# Side-chain swaps in an antibody against a DUF2283 protein

The target is a DUF2283 domain-containing protein from Cyanophyceae, or possibly one domain of it.

Target sequence: MDNLKIYHDQQAKTLTIWFDDPQKEFLVDEVEENLSLIKDQQGNIIGIERLNYLGTKLDASKVEFVDF

Starting antibody Fv, with residues labelled VH or VL and numbered sequentially along each chain: VH: QVQLQESGPGLVKPSETLSLTCTVSGGSISSSSDYWGWIRQPPGKGLEWIGSIYSSGSTYYNPSLKSRVTISVDTSKNQFSLKMNSMTAADTAVYYCARIGRQHDSDGKKPQQGHIPYWGQGTLVTVSS VL: QSALTQPPSVSGAPGQRVAISCTGSSANIGAGNSVHWYQQLPRTAPKLLIYGNKFRISGVPDRFSGSQSGTSASLVITGLQPEDEADYFCQSYDSSLKALVFGTGTKVTVL

The two are predicted to dock like this:
Amino acid sequence: MDNLKIYHDQQAKTLTIWFDDPQKEFLVDEVEENLSLIKDQQGNIIGIERLNYLGTKLDASKVEFVDF
Amino acid sequence: QVQLQESGPGLVKPSETLSLTCTVSGGSISSSSDYWGWIRQPPGKGLEWIGSIYSSGSTYYNPSLKSRVTISVDTSKNQFSLKMNSMTAADTAVYYCARIGRQHDSDGKKPQQGHIPYWGQGTLVTVSS
Amino acid sequence: QSALTQPPSVSGAPGQRVAISCTGSSANIGAGNSVHWYQQLPRTAPKLLIYGNKFRISGVPDRFSGSQSGTSASLVITGLQPEDEADYFCQSYDSSLKALVFGTGTKVTVL
């Protein structure tokens, strides 16, 4: 089980949350304005990507973890 | 599924400009986080990447061709185009348009252009000498 | 002046194993850039077989496999079949040229 990876590209204004190895990326499908699904070659969703993400630089102290 | 189809003249005179268009169906250029590009193959020879355009409008060109190549996109027609100036007999080739994916590495570095999952069927361009 | 070099041809009898090398440099494969493999049948566009060094496209038989080590990569075909007779190209990104680069191509002949 790999760590949860979150990529923020401040220049492109994208935020990506990965559920699997980014190297498996085959295709990206936009499902809503500014929201894309990243898929492997089998169509499994391995990430989600927000376009036009206007948040500031990622900071672990501003991340809230909630388990139910 | 995404489909790509090249269109343009099959014959170009020396010194003139090649102009090709790729029409994309089954997907949108403006909504893609991938690259859209041109690759050529002289008859009986290998493949050469010409250049690509990212959905944001950024362009990337093969250094050996950069001085005479322009790639552009028309999102309203869901098309992207290749212009190549100063054509010579050495430019005779099959020209392919393609969707080019992103390559990630394990270091979290910004992704690069990667694999090419979708190719057009190709169009032969002959430069008469 | 191809950045990636392949043997011009390899051959094997049906059922045999063939391997196609793709030799690069520290600027491409050695920079950690993945290798992708294409099959090209006569008068057709190239078709992606393997991407990201080792991920096989749906519908590609598992007798095709890819691997990478150092500055080189390899495509292996086991149980060679007559329909595998084609040209095969490797491809990567070259960080020095800032360009996609293709291998020189290998013709696979089934004897």

All structures and binding effects here are computed estimates that only experiments could confirm.

## Tryptophan in place of VH His115, methionine in place of VH Pro117

The predicted binding outcome for tryptophan in place of VH His115 and methionine in place of VH Pro117 was a large loss against the incumbent, the best design so far. Both original CDR-H3 residues packed against target Phe26, and the histidine also hydrogen-bonded to its backbone. The mutant could not be placed reliably on the target. Larger side chains may have crowded this patch, though neither swap was tested alone.

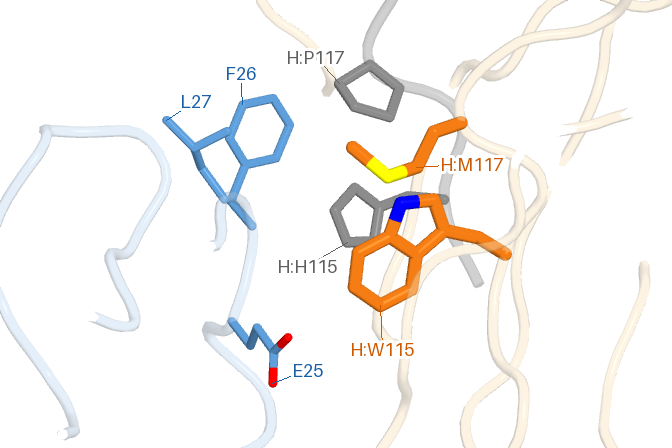
Tryptophan in place of VH His115 and methionine in place of VH Pro117, with old side chains gray, new ones orange, and target Glu25, Phe26 and Leu27 blue. The close-ups each come from a single predicted structure, whose polar contacts are dashed; the text counts only contacts that most of the models share.

## Histidine in place of VH Arg102 and VL Phe55

Two changes were made: histidine in place of both VH Arg102 and VL Phe55. The computed outcome for binding was a steep decline. The CDR-H3 arginine had formed salt bridges with target Glu25 and Glu49, while the CDR-L2 phenylalanine lay against Gln23 and Lys24. No dependable binding arrangement emerged. Histidine, shorter than arginine and mostly neutral, probably suited the acidic pair poorly, but either swap could have contributed.

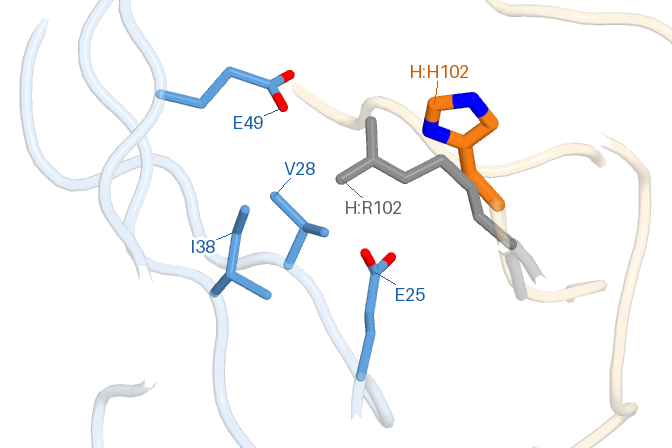
Histidine in place of VH Arg102, overlaid on the earlier design's pose, with target Glu25, Val28, Ile38 and Glu49.

## Lysine in place of VH Arg99

Relative to the incumbent, lysine in place of VH Arg99 did not appreciably alter the predicted association. The CDR-H3 arginine had packed against target Leu27 and hydrogen-bonded to the Val28 backbone. Lysine only grazed both, while VL Tyr51 gained contact with Glu25. A flexible, positive side chain apparently sufficed, but the incumbent kept its arginine.

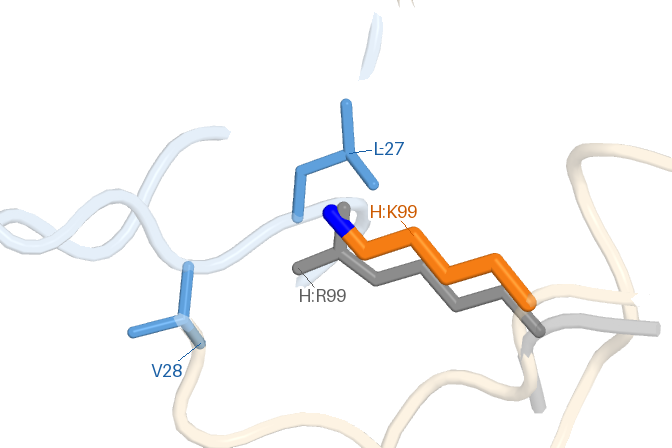
Lysine in place of VH Arg99, with target Leu27 and Val28.

## Arginine in place of VH Ser33

The predicted binding outcome for arginine in place of VH Ser33 was a gain over the incumbent. The CDR-H1 serine had touched only target Val28. Arginine packed against Val28, Glu30 and Leu51, and its backbone hydrogen-bonded to that of Val28. Neighboring VH Asp34 also bonded to the Val28 backbone and no longer sat near the like-charged Glu25. A long, positive side chain plausibly suited this mixed hydrophobic and acidic surface. The mutant became the incumbent.

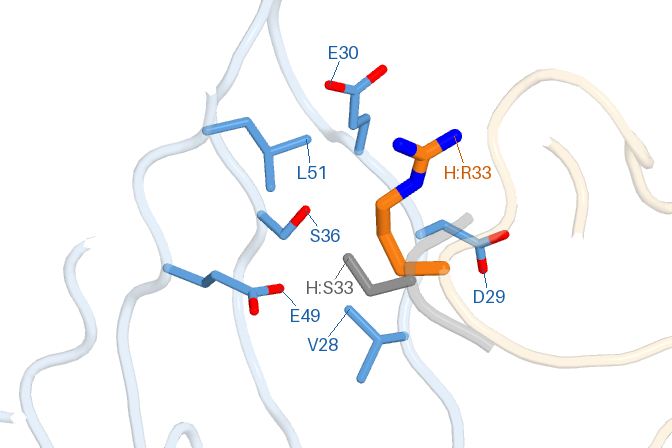
Arginine in place of VH Ser33, with target Val28, Asp29, Glu30, Ser36, Glu49 and Leu51.

## Threonine in place of VH Ser106

The next change was threonine in place of VH Ser106, and computed binding stayed about the same. The serine's backbone had hydrogen-bonded to target Lys5. Threonine made no lasting contact, while VH Lys110, further along CDR-H3, gained a hydrogen bond to Gln11. The loop seemed to trade one contact for another, and the swap was not kept.

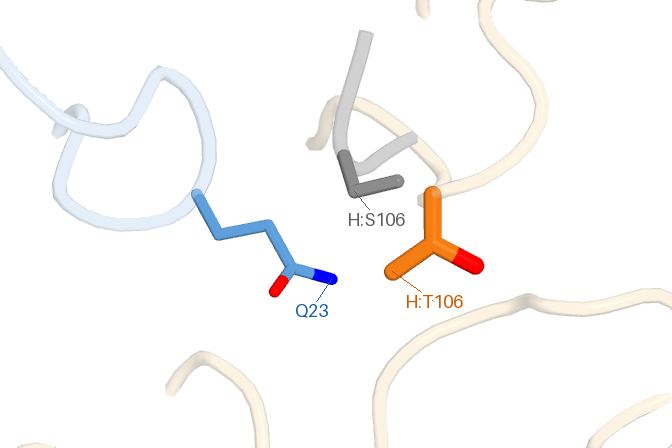
Threonine in place of VH Ser106, with target Gln23.

## Arginine in place of VH Asp34

Relative to the incumbent, arginine in place of VH Asp34 greatly weakened the predicted association. Both residues hydrogen-bonded to the target's Val28 backbone, so the differences lay nearby. VH Ser31 and VH Arg33 lost their backbone bonds to Glu30 and Val28, respectively, and the latter's packing shifted from Glu30 to Glu49. A second bulky cation may have pushed CDR-H1 out of register.

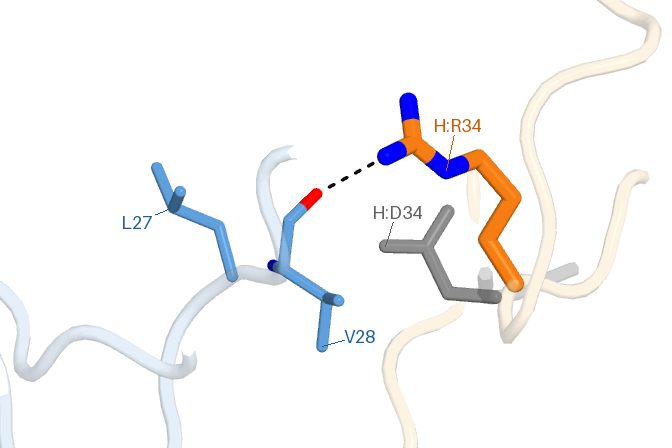
Arginine in place of VH Asp34, with target Leu27 and Val28.

## Tryptophan in place of VL Tyr51

The predicted binding outcome for tryptophan in place of VL Tyr51 was a loss. This framework tyrosine hydrogen-bonded to the backbones of target Lys24 and Gln41 and packed against both residues and Phe26. Tryptophan retained the Phe26 and Gln41 packing but bonded to the Glu25 backbone instead. Tyrosine's hydroxyl, which can both donate and accept hydrogen bonds, probably fitted this site better.

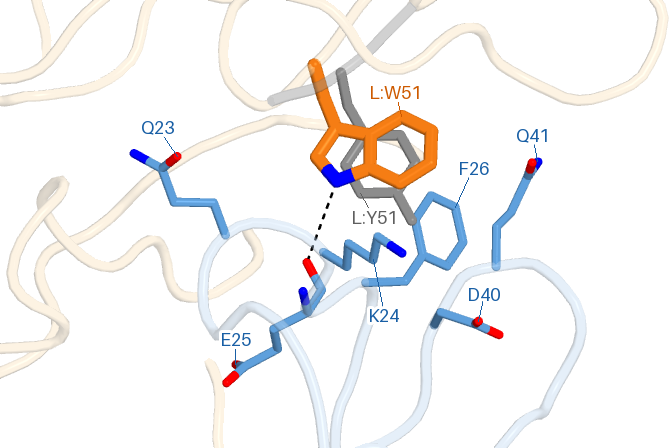
Tryptophan in place of VL Tyr51, with target Gln23 through Phe26, Asp40 and Gln41.

## Tyrosine in place of VL Ser58

A change was made in CDR-L2: tyrosine in place of VL Ser58. The computed outcome for binding was essentially no change. Both residues hydrogen-bonded to target Gln41 through their own backbone, which likely explained why the side chain mattered little. The incumbent stood.

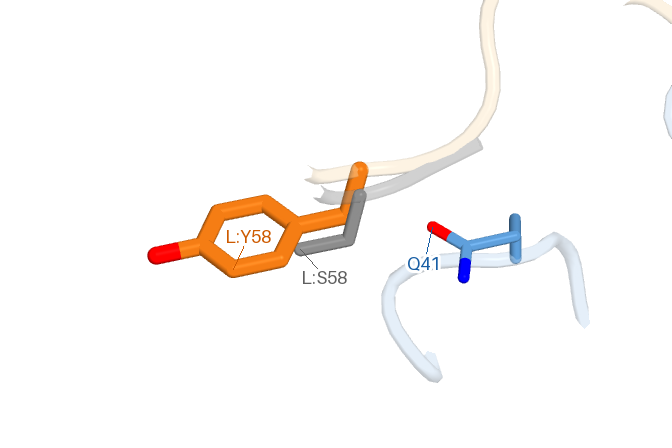
Tyrosine in place of VL Ser58, with target Gln41.

## Phenylalanine in place of VH Asp105, aspartate in place of VL Gly52

Relative to the incumbent, phenylalanine in place of VH Asp105 together with aspartate in place of VL Gly52 weakened the predicted association. In CDR-H3, faint contact with target Pro22 and Gln23 gave way to equally faint contact with Tyr7. In CDR-L2, aspartate pressed against Gln23, which glycine had only brushed. VH Asp34 also came near Glu25 again, and VH Arg33 left Glu30. Crowding or charge repulsion was plausible, but the swaps' contributions were not separated.

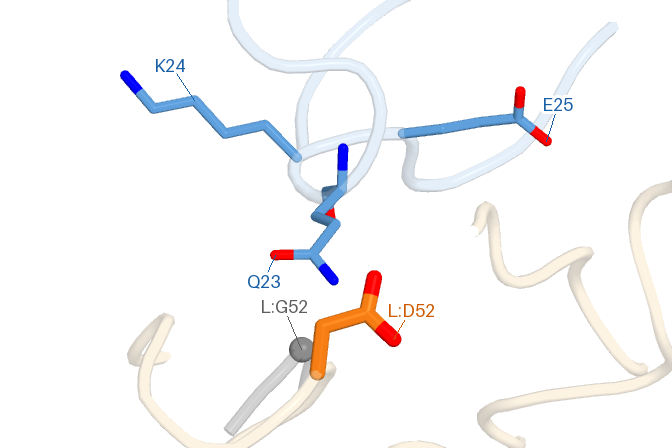
Aspartate in place of VL Gly52, with target Gln23, Lys24 and Glu25.

## Leucine in place of VL Gly52

The predicted binding outcome for leucine in place of VL Gly52 was a large loss. Glycine had lain just within reach of target Gln23, whereas the leucine mutant had no trustworthy placement on the target. Together with the aspartate mutant, this suggested that the position had little room for a side chain or needed glycine's backbone flexibility.

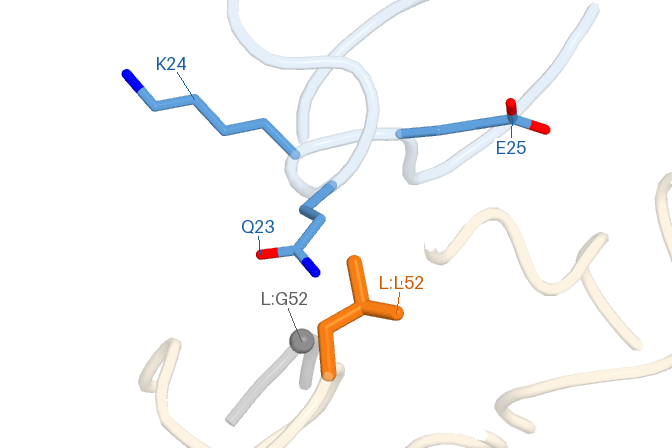
Leucine in place of VL Gly52, with target Gln23, Lys24 and Glu25.

## Serine in place of VH Asp107

With serine in place of VH Asp107, computed binding showed no real change. The CDR-H3 aspartate had only skimmed target Lys5 and Pro22, and serine made no persistent contact. There was apparently little to lose, and the swap was not carried forward.

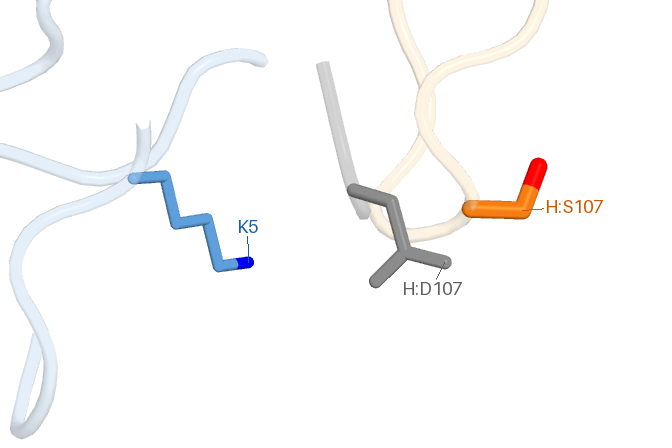
Serine in place of VH Asp107, with target Lys5.

## Histidine in place of VH Arg102

Relative to the incumbent, histidine in place of VH Arg102, this time alone, weakened the predicted association. Salt bridges to target Glu25 and Glu49 were replaced by a hydrogen bond to Glu25. VH Asp34 also approached Glu25, and VH Arg33 lost its packing against Glu30. The acidic pair appeared to need arginine's reach and charge.

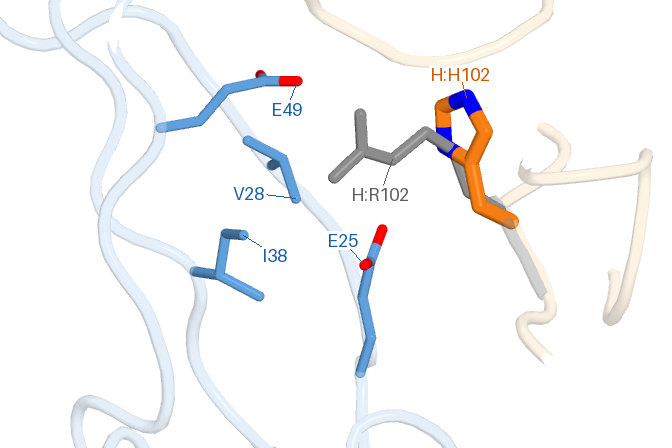
Histidine in place of VH Arg102, with target Glu25, Val28, Ile38 and Glu49.

## Proline in place of VH Ser31, valine in place of VL Phe55

The predicted binding outcome for proline in place of VH Ser31 and valine in place of VL Phe55 was a loss. Proline preserved the CDR-H1 backbone bond to target Glu30, but valine scarcely reached Gln23 and Lys24, where phenylalanine had packed. Although VL Ser34 gained a hydrogen bond to Gln23, VH Arg99 and VL Tyr51 lost theirs to the Val28 and Gln41 backbones. Removing the ring may have loosened the fit, though proline could also have contributed.

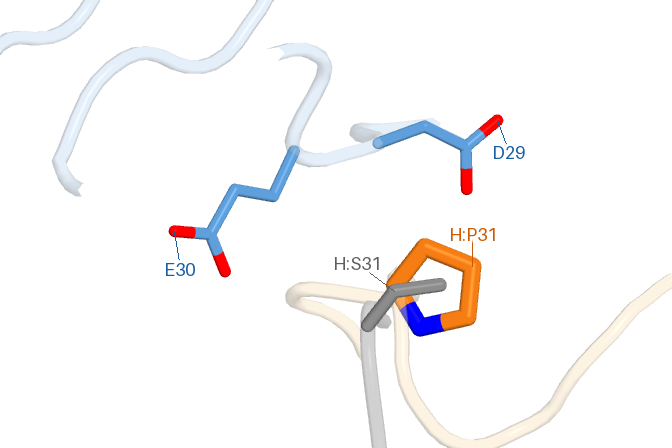
Proline in place of VH Ser31, with target Asp29 and Glu30.

## Valine in place of VH Asp105

Another change was made in CDR-H3: valine in place of VH Asp105. Computed binding was about level with the incumbent, which stayed. Marginal contacts with target Pro22 and Gln23 disappeared, VH Lys110 gained a salt bridge to Asp9, and VH Arg33 left Glu30. This aspartate seemed dispensable, hinting that the earlier phenylalanine mutant may have suffered from its accompanying VL swap.

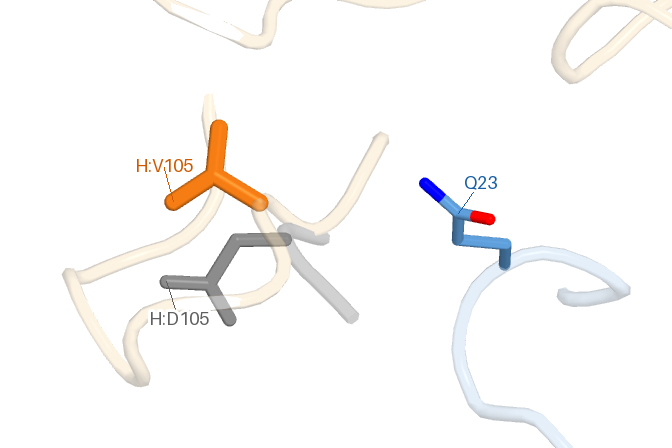
Valine in place of VH Asp105, with target Gln23.

## Serine in place of VH Asp34, alanine in place of VH Lys109

Relative to the incumbent, serine in place of VH Asp34 with alanine in place of VH Lys109 strengthened the predicted association. Serine gave up the hydrogen bond to the target's Val28 backbone and only lightly touched Leu27 and Val28. Alanine packed against Tyr7 as lysine had, and VH Arg33 lost its Glu30 packing. These contacts did not explain the gain. Removing a negative charge from an acidic neighborhood may have helped, but neither swap was isolated. Both passed into the new incumbent.

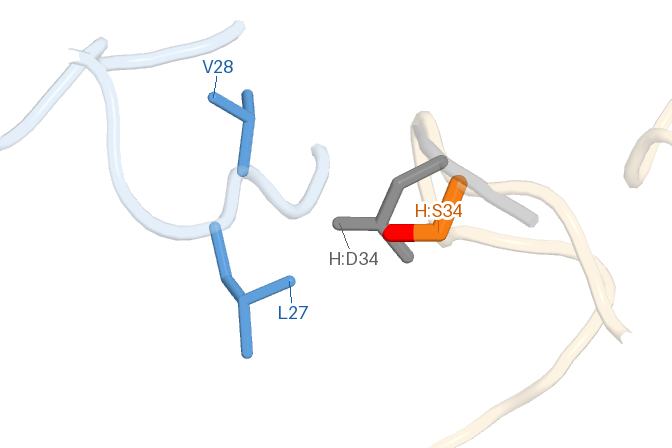
Serine in place of VH Asp34, with target Leu27 and Val28.

## Tyrosine in place of VH Arg99

The predicted binding outcome for tyrosine in place of VH Arg99 was a loss against the updated incumbent. There, arginine formed a salt bridge with target Asp29 besides bonding to the Val28 backbone and packing against Leu27. Tyrosine kept only the packing, and VH Ser31 and VH Arg33 lost their backbone bonds to the target. Since lysine had been tolerated earlier, positive charge or a slender shape probably mattered here.

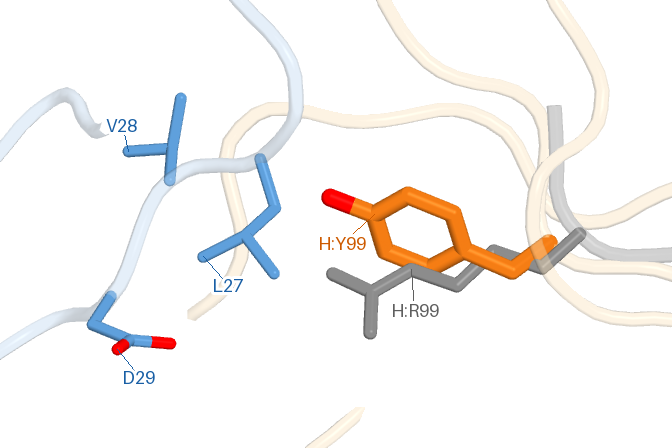
Tyrosine in place of VH Arg99, with target Leu27, Val28 and Asp29.

## Proline in place of VH Ala109, threonine in place of VL Ser58

Two changes were made: proline in place of VH Ala109 and threonine in place of VL Ser58. The computed outcome for binding was a decline. Proline packed against target Trp18 as well as Tyr7, and threonine added a hydrogen bond to Gln41. However, VH Ser106 lost its backbone bond to Lys5, and VH Asp107 lost the salt bridge it made with Lys5 in this incumbent. Proline may have distorted CDR-H3, although it was not tested alone.

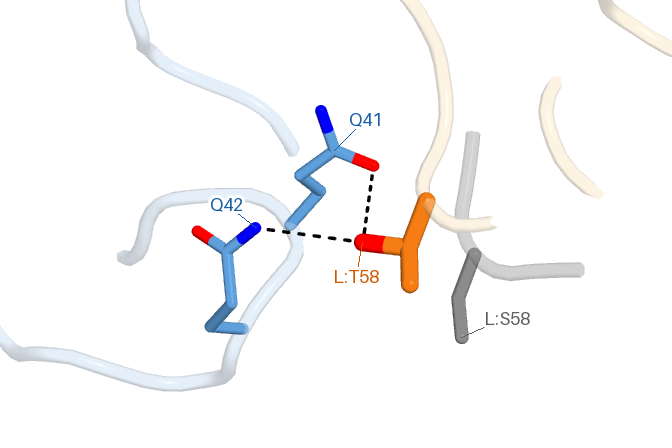
Threonine in place of VL Ser58, with target Gln41 and Gln42.

## Proline in place of VL Tyr51

Relative to the incumbent, proline in place of VL Tyr51 sharply weakened the predicted association. Only packing against target Phe26 survived at this position, and the hydrogen bonds to the Lys24 and Gln41 backbones vanished. VL Phe55 also lost Gln23, VH Pro117 lost Leu27, and VH Asp107 lost its salt bridge to Lys5. As with tryptophan, the result suggested that tyrosine's ring and hydroxyl together anchored the site.

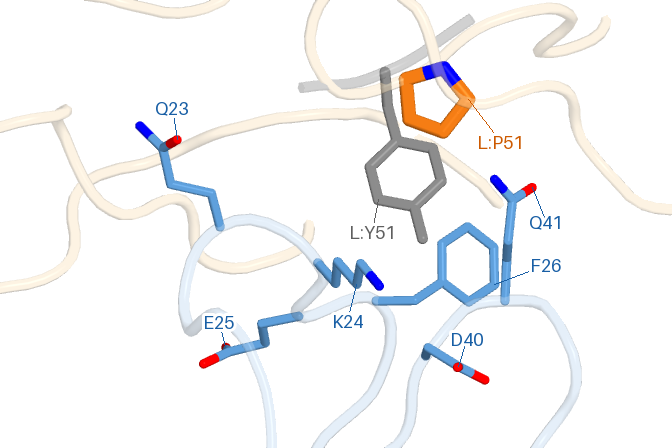
Proline in place of VL Tyr51, with target Gln23 through Phe26, Asp40 and Gln41.

## The resulting design and what the target favored

The best design carried arginine in place of VH Ser33, serine in place of VH Asp34 and alanine in place of VH Lys109. Its predicted binding was far better than the start's, with moderate confidence in the modelled interface.

Final sequence: VH: QVQLQESGPGLVKPSETLSLTCTVSGGSISSSRSYWGWIRQPPGKGLEWIGSIYSSGSTYYNPSLKSRVTISVDTSKNQFSLKMNSMTAADTAVYYCARIGRQHDSDGAKPQQGHIPYWGQGTLVTVSS VL: QSALTQPPSVSGAPGQRVAISCTGSSANIGAGNSVHWYQQLPRTAPKLLIYGNKFRISGVPDRFSGSQSGTSASLVITGLQPEDEADYFCQSYDSSLKALVFGTGTKVTVL

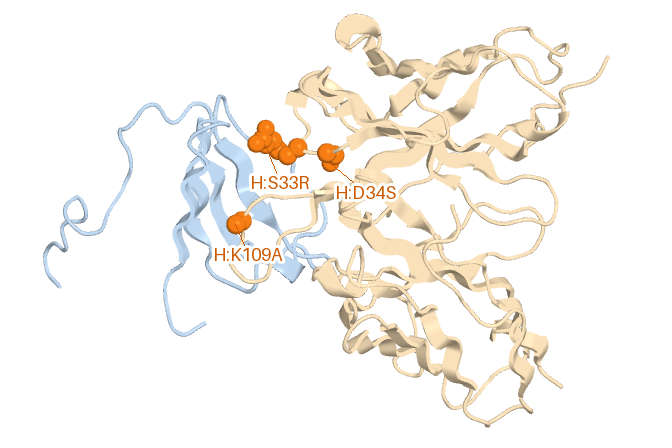
The whole final complex, with the target pale blue, the binder pale orange and side chains that differ from the start shown as orange spheres.

The predictions favored long, positive side chains facing the acidic residues around the target's Glu25 to Glu30 loop. VH Arg102 paired with Glu25 and Glu49, VH Arg99 with Asp29, and VH Arg33 with Glu49 while also covering Val28 and Leu51.

They also favored keeping the rings around target Phe26 and Leu27: VH His115, VH Pro117, VH Tyr118 and, most clearly, VL Tyr51. Nearby, VL Phe55 covered Gln23 and Lys24, and the unchanged VH His104 lay against Trp18, Pro22 and Glu25. Small residues suited VH 34 and VH 109, at least together, and glycine suited VL 52. VH 105 to 107 and VL 58 each tolerated a swap without benefit.

The predictions argued against bulk at VH 34 or VL 52, removing the positive charge at VH 99 or VH 102, replacing VL Tyr51, and disturbing the CDR-H1 backbone bonds to target Val28 and Glu30.